The starting design was an 84-residue minibinder whose two helices lay against glutaredoxin C4 from Mesangiospermae.

Target sequence: MKMLRWSMFITLTLLTVLPFLFENGTEASNSASAFVQNAIYSNRITIFSKSYCPYCLRAKRVFVELNEQPFVIELDLRDDGYQIQGVLLDLIGRRTVPQVFVYGKHIGGSDDLSAAVQSGELQKLLKSS

Starting design: SKEELLKKIDIQMIKYNIELQMTIATYYEMKKIYEELIKLAFKNGDDEEFERLKLESKKFEIKMKIKGIKILIKMIILMIIANN

Predicted starting complex, target first:
Amino acid sequence: MKMLRWSMFITLTLLTVLPFLFENGTEASNSASAFVQNAIYSNRITIFSKSYCPYCLRAKRVFVELNEQPFVIELDLRDDGYQIQGVLLDLIGRRTVPQVFVYGKHIGGSDDLSAAVQSGELQKLLKSS
Amino acid sequence: SKEELLKKIDIQMIKYNIELQMTIATYYEMKKIYEELIKLAFKNGDDEEFERLKLESKKFEIKMKIKGIKILIKMIILMIIANN
């Protein structure tokens, strides 16, 4: 009766099978989620951006003209850029750039930022501390 | 004979274990390849290829996990037969 010698094969099989079956092929990782949270809440102004995007350049210029230094994350220049985009999709429901945050509050993209400038709401947020 | 049956079951269990380990190894190697291709499509701004690769990668993951589960079920059935 040789059934007990299979116990080693079964044990080794389960050690390889369980990680395989329960692994999420995740876009959003714990490190990308932690990075996004830190970027949003440790900085007055955070812009998720792509270096070649004209709308992103426009968003950066808004803050330069207000004498503000935004924390800019260039998704296309990072190895984990698509993972960060996935975190943003889960967090705010959008994958587009730019995405602007001020004091942790999501302002939105380029059009939303322009509206916030015109209404004076952006300037009001920047004065609160 | 019972002894002959148990020997055939032992051989088949080894074959299923090899097939399962090959399936798992193939999954992890292809996962690495998909991750690199997805990263490249993202950096190039190729949105169509990016979305295609993400969908293809997810379909492959599901297919490989189903294949692994089917092999495990066959191994469990053989163990039940061997104990009876």

Every structure described here, and every gain, loss or lack of change in binding, was computed rather than measured.

Both binder helices met a largely hydrophobic helix near the target's N-terminus. Binder Met13, Leu20, Ile24, Tyr27, Tyr28, Ile69, Leu72 and Met79 covered its surface from target Trp6 to Leu21, flanked by salt bridges from binder Asp10 to target Arg5 and from binder Lys31 to target Glu23. At a second patch, binder Ile38, Lys39, Phe42 and Phe50 gathered around target Tyr82. This design was the current lead at the outset.

## Mutant 1

With Y28V, F42I and K54Y, the binder was predicted to bind far worse than the current lead. Binder Tyr28 had touched target Phe20 and Glu23, Phe42 had nestled among target Lys50, Leu75, Gly81, Tyr82 and Gln85, and Lys54 had lacked a steady partner. The mutant could not be placed reliably. Trading rings for smaller, branched side chains may have weakened both patches.

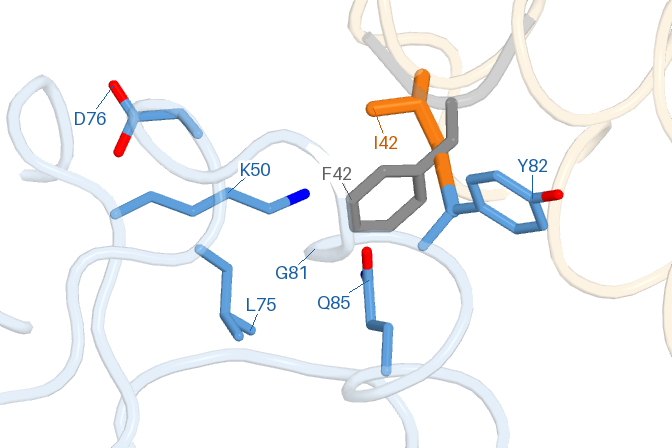
F42I near target Leu75, Tyr82 and Gln85, with the old side chain gray, the new one orange and target residues blue. Here and below, any dashes link polar atoms that lie close in one sampled model; only those that persist from model to model count as bonds in the text.

## Mutant 2

Y27H, F42M and F50L together gave far worse predicted binding. Binder Tyr27 had rested on target Phe20, and both phenylalanines on target Tyr82. No dependable pose emerged, but methionine and leucine may have been poor substitutes for flat rings around that tyrosine.

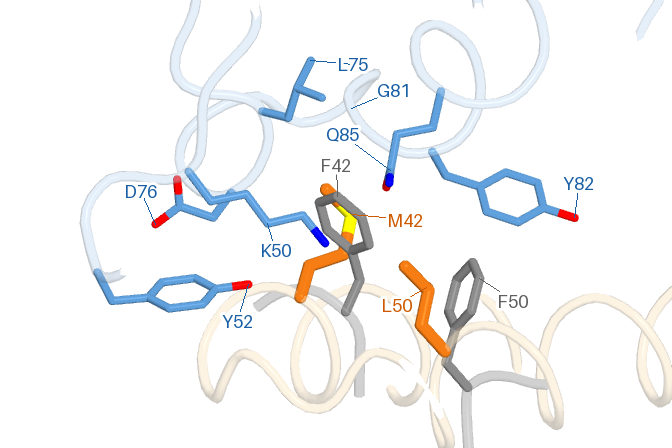
F42M and F50L beside target Leu75, Tyr82 and Gln85.

## Mutant 3

The mutant carrying K31L, K43R and K65P was predicted to bind far worse. Binder Lys31 had paired with target Glu23, while Lys65 had hydrogen-bonded to the backbone of target Leu21 and Glu23. Binder Lys43 had only grazed target Asp76. The new placement was uncertain, but leucine and proline could not supply those polar bonds, and proline may also have distorted helix 2.

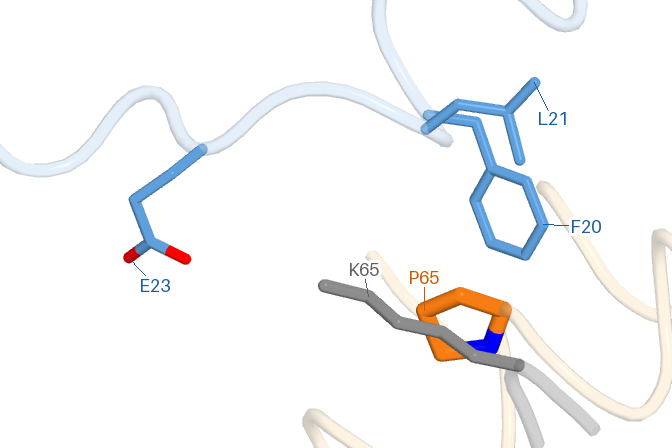
K65P with target Phe20, Leu21 and Glu23.

## Mutant 4

Predicted binding was far worse after I38V, F42M and K43E. Binder Ile38 and Phe42 had both leaned on target Tyr82, so thinner packing there was a plausible cause. Binder Glu43 might also have repelled target Asp76, though there was no trustworthy pose to check.

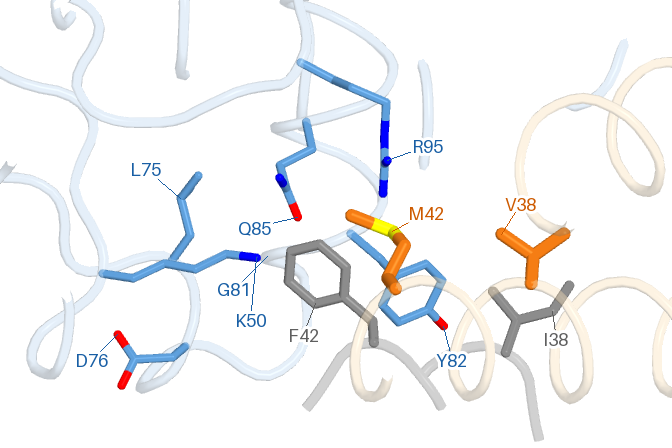
F42M and I38V near target Leu75, Gly81 and Tyr82.

## Mutant 5

Combining K31Y, K39R and F42K produced a binder predicted to bind far worse. The replacements removed the charge that had paired with target Glu23, altered a neighbor of target Asp79 and Tyr82, and put a charge where binder Phe42 had been packed. Any of these could have mattered, and the resulting arrangement remained unresolved.

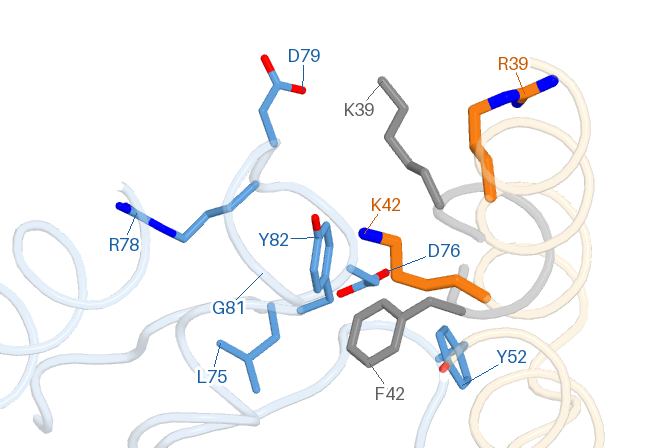
F42K and K39R near target Asp76, Asp79 and Tyr82.

## Mutant 6

K39I, K43A and E51W made predicted binding far worse. Binder Glu51 had formed a salt bridge with target Arg95, and binder Lys39 had lain against target Asp79 and Tyr82. Hydrophobic side chains may have suited this charged edge poorly, although the mutant's contacts could not be established.

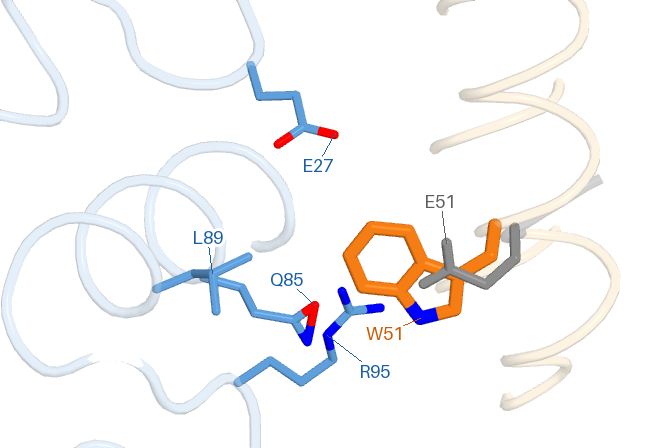
E51W, laid onto the earlier design's pose, with target Gln85, Leu89 and Arg95.

## Mutant 7

With D10S, Q21I and E35L, the design was predicted to bind worse. Binder Asp10 had bonded to target Arg5 and Trp6, and Gln21 to target Thr16, whereas Glu35 had only brushed target Tyr82. The pose was too doubtful to read, but serine lacked the charge and isoleucine the polar group that the old bonds had used.

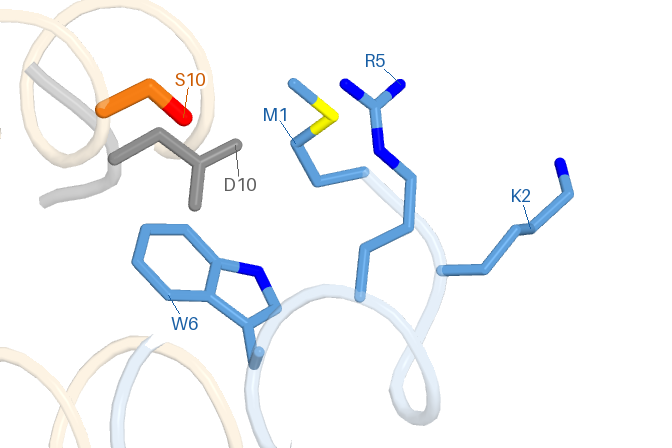
D10S beside target Arg5 and Trp6.

## Mutant 8

The replacements I24M, I38V and K65M led to worse predicted binding. Binder Ile24 had fitted against target Thr16, Val17 and Phe20, and Ile38 against target Tyr82. Methionine could mimic the hydrocarbon stem of binder Lys65 but not its hydrogen bonds to the target backbone. Without a reliable pose, that was only one possible cause.

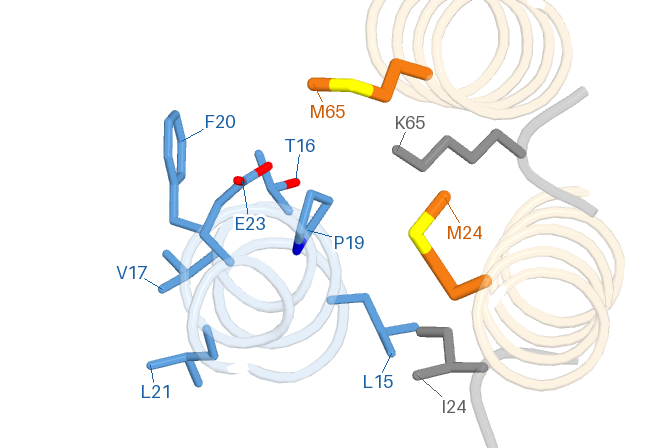
I24M and K65M along target Thr16, Val17, Phe20 and Leu21.

## Mutant 9

A binder bearing Y28F, K39E and K43R was predicted to bind far worse. Phenylalanine lacked the hydroxyl that binder Tyr28 had offered target Glu23, and K39E reversed a charge beside target Asp79. A lost hydrogen bond and added repulsion were reasonable guesses, but the complex was not modelled with confidence.

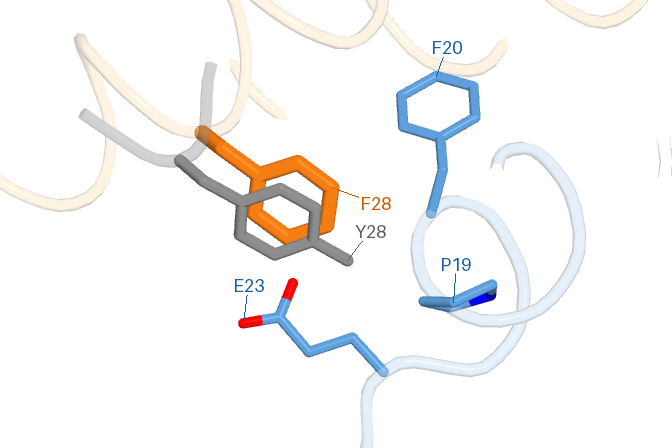
Y28F with target Pro19, Phe20 and Glu23.

## Mutant 10

F42L, F50M and M64K left the design predicted to bind far worse. Binder Met64 had scarcely reached target Phe20, so the rings removed from around target Tyr82 seemed the likelier cause, though no firm pose was found. Every mutant lacking binder Phe42 had fared badly, always alongside other replacements.

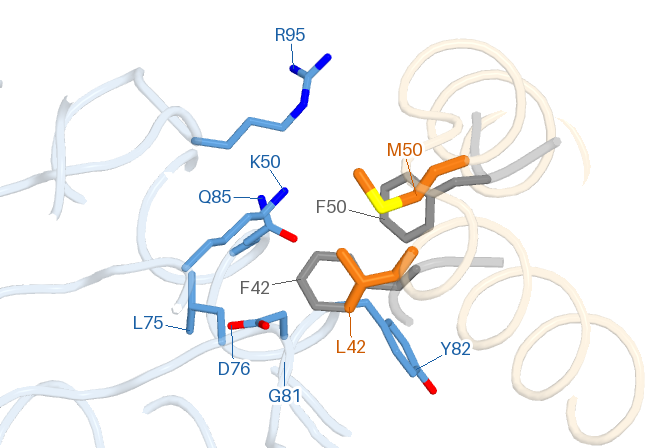
F42L and F50M near target Gly81, Tyr82 and Gln85.

## Mutant 11

With K54Y, I69V and L72Y, the binder was predicted to bind far better, and it became the current lead. Where binder Lys54 had made no lasting contact, Tyr54 lay against target Gly86, Leu89 and Asp90 and hydrogen-bonded to Asp90 and the Gly86 backbone. Binder Leu72 had touched only target Val17, but Tyr72 also reached target Ile10, Thr13 and Leu14 and bonded to the Ile10 backbone. Binder Val69 kept the contact with target Leu21. Elsewhere, binder Lys58 gained a salt bridge to target Asp90, while binder Asn17 lost its bond to target Thr13.

The tyrosines probably helped by spanning gaps with a ring tipped by a hydroxyl, though their shares could not be separated. K54Y had also appeared in mutant 1, where the accompanying replacements may have masked any benefit.

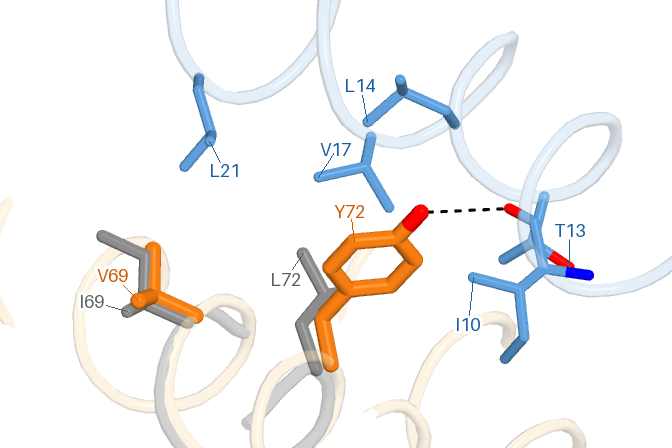
L72Y and I69V with target Ile10, Thr13, Leu14, Val17 and Leu21, the old binder laid onto the new pose.

## Mutant 12

Adding N17Q, Y27S and E61R gave better predicted binding, and all three were carried into the current lead. Binder Gln17 stayed against target Phe9 and restored the hydrogen bond to target Thr13, perhaps through its longer reach. Binder Glu61 had hardly touched target Glu23, whereas Arg61 rested on target Gly25 and formed a salt bridge with target Glu27. A positive charge plausibly suited this acidic loop. Binder Ser27 still met target Phe20 but gave up a hydrogen bond that Tyr27 had made to target Glu23 in the preceding lead.

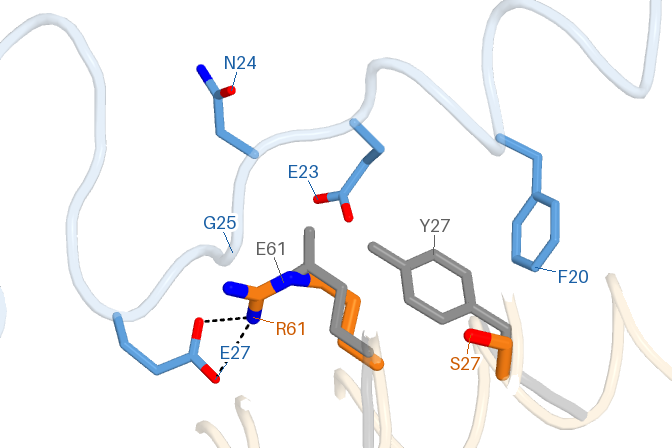
E61R and Y27S near target Phe20, Glu23, Gly25 and Glu27.

## Mutant 13

E51I, Y54H and K65M yielded a mutant predicted to bind worse than the current lead. Binder Ile51 stayed on target Leu89 but lost the salt bridge to target Arg95. Binder His54 retained the hydrogen bond to target Asp90 but not the one to the Gly86 backbone. Binder Met65 touched target Leu21 without lysine's backbone bonds. Each position kept some packing while losing polar links, which suggested that those links mattered.

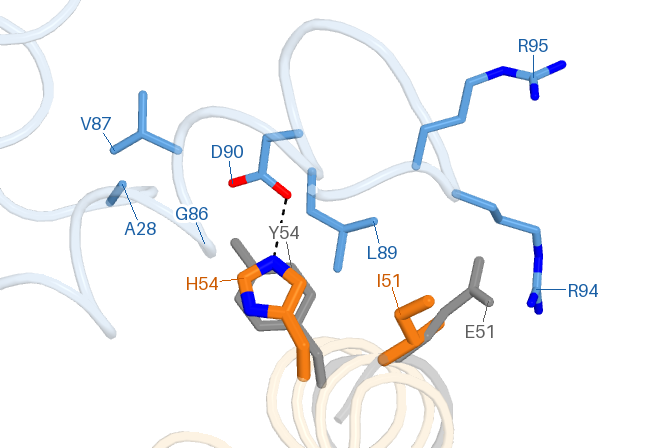
Y54H and E51I with target Gly86, Leu89, Asp90 and Arg95.

## Mutant 14

After L20M, Q21Y and F50L, predicted binding was far worse. Binder Met20 touched target Val17 as leucine had, but Tyr21 lost glutamine's bond to target Thr16 and found no steady substitute. Binder Phe50 had covered target Tyr82, Gln85 and Gly86, whereas Leu50 merely skimmed Gln85. Binder Ile24, Tyr28 and Glu35 also shed contacts, consistent with loosening at both patches.

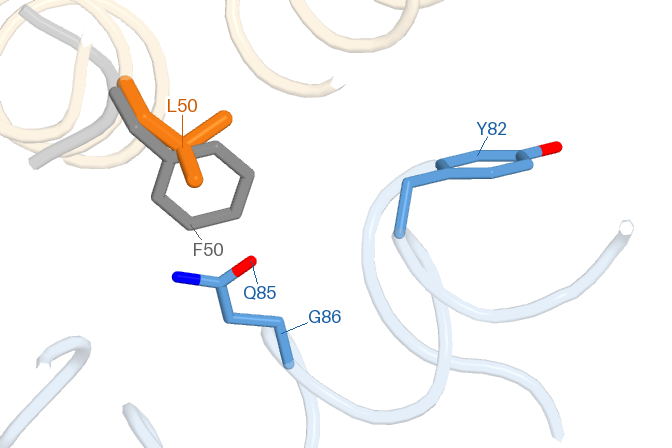
F50L beside target Tyr82, Gln85 and Gly86.

## Mutant 15

Y54K, R61E and Y72L, each restoring a starting residue, gave a design predicted to bind far worse. Binder Lys54 formed a salt bridge with target Glu27 but left target Gly86, Leu89 and Asp90. Binder Glu61 made only glancing contact with the acidic loop, and Leu72 retained just target Val17. This supported the joint value of binder Tyr54, Arg61 and Tyr72 without ranking them.

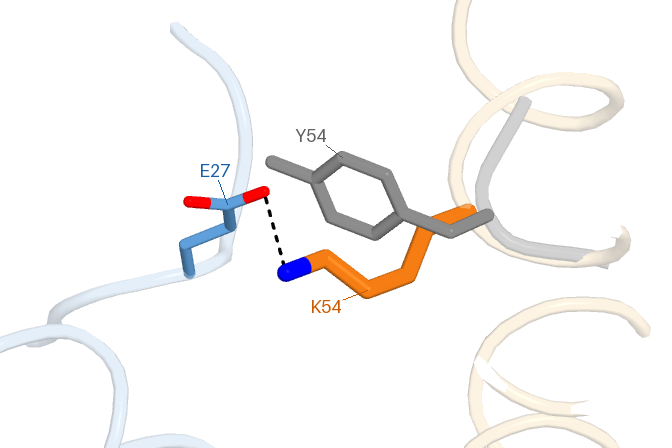
Y54K with target Glu27, the old binder laid onto the new pose.

## Mutant 16

The combination of Y28V, E35W and M79I was predicted to bind far worse. Binder Val28 no longer reached target Phe20 or Glu23, and Ile79 kept target Trp6 and Ile10 but lost Ser7. Binder Trp35 spread over target Glu27, Ala28, Tyr82 and Gln83, giving up glutamate's hydrogen bond to Tyr82. Its added bulk apparently did not offset the losses, which extended to binder Asn83's hold on target Leu4 and Arg5.

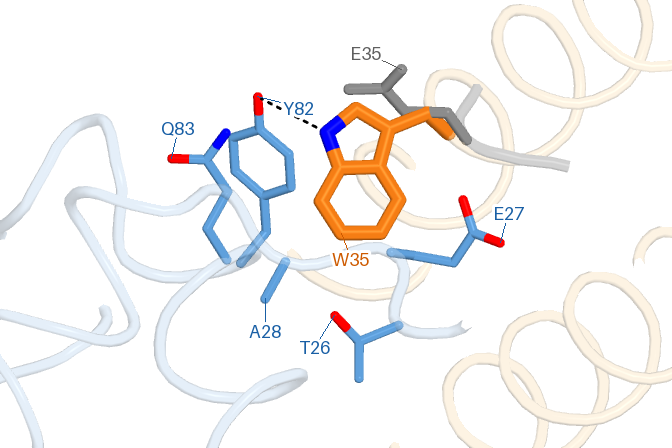
E35W among target Glu27, Ala28, Tyr82 and Gln83.

## Mutant 17

M13L, D47L and I76T resulted in far worse predicted binding. Binder Met13 had nestled against target Trp6, Phe9 and Ile10, none of which Leu13 held steadily. Binder Leu47 stayed against target Arg95 but lost aspartate's salt bridge to target Lys50 and hydrogen bond to target Gln85. Binder Ile76 had only brushed target Ile10 and Thr76 made no stable contact, so the first two replacements seemed likelier causes.

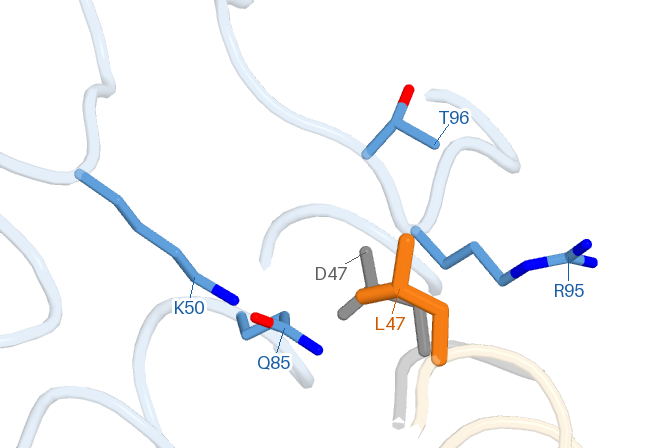
D47L near target Lys50, Gln85 and Arg95.

## The final design

Mutant 12 was the best overall and was predicted to bind far better than the start, with a confidently modelled interface. It carried N17Q, Y27S, K54Y, E61R, I69V and L72Y.

Final sequence: SKEELLKKIDIQMIKYQIELQMTIATSYEMKKIYEELIKLAFKNGDDEEFERLYLESKKFRIKMKIKGVKIYIKMIILMIIANN

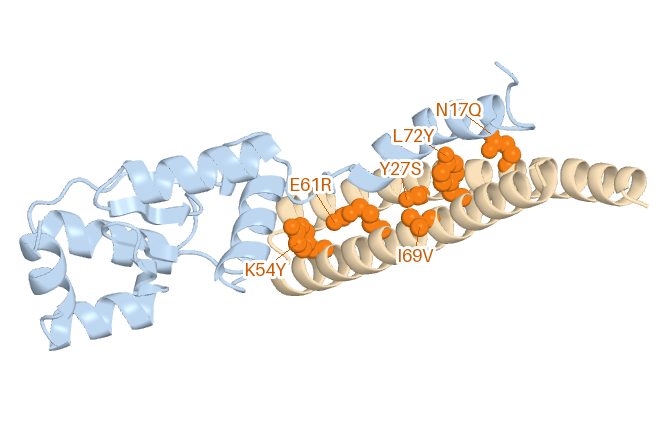
The whole final complex, with the target pale blue, the binder pale orange and side chains that differ from the start as orange spheres.

## What the predictions favored

Because replacements always came in groups, the preferences at single positions remained inferences. Along the target's N-terminal helix, the predictions favored broad packing secured by hydrogen bonds: on the binder, a flexible methionine at 13, tyrosines at 28 and 72, glutamines at 17 and 21, and aspartate at 10. Smaller side chains were accommodated at 27 and 69. At the target's acidic loop, they favored positive binder residues, with Lys31 and Arg61 pairing with glutamates and Lys65 bonding to the backbone.

Around target Tyr82 to Asp90, they favored binder rings at Phe42, Phe50 and Tyr54, bordered by matched charges: binder Asp47, Glu51 and Lys58 facing target Lys50, Arg95 and Asp90, respectively. The changes to avoid, on these predictions, were removing the rings at binder positions 28, 42, 50, 54 and 72, putting proline within a contacting helix, and exchanging salt-bridging or hydrogen-bonding side chains for purely hydrophobic ones.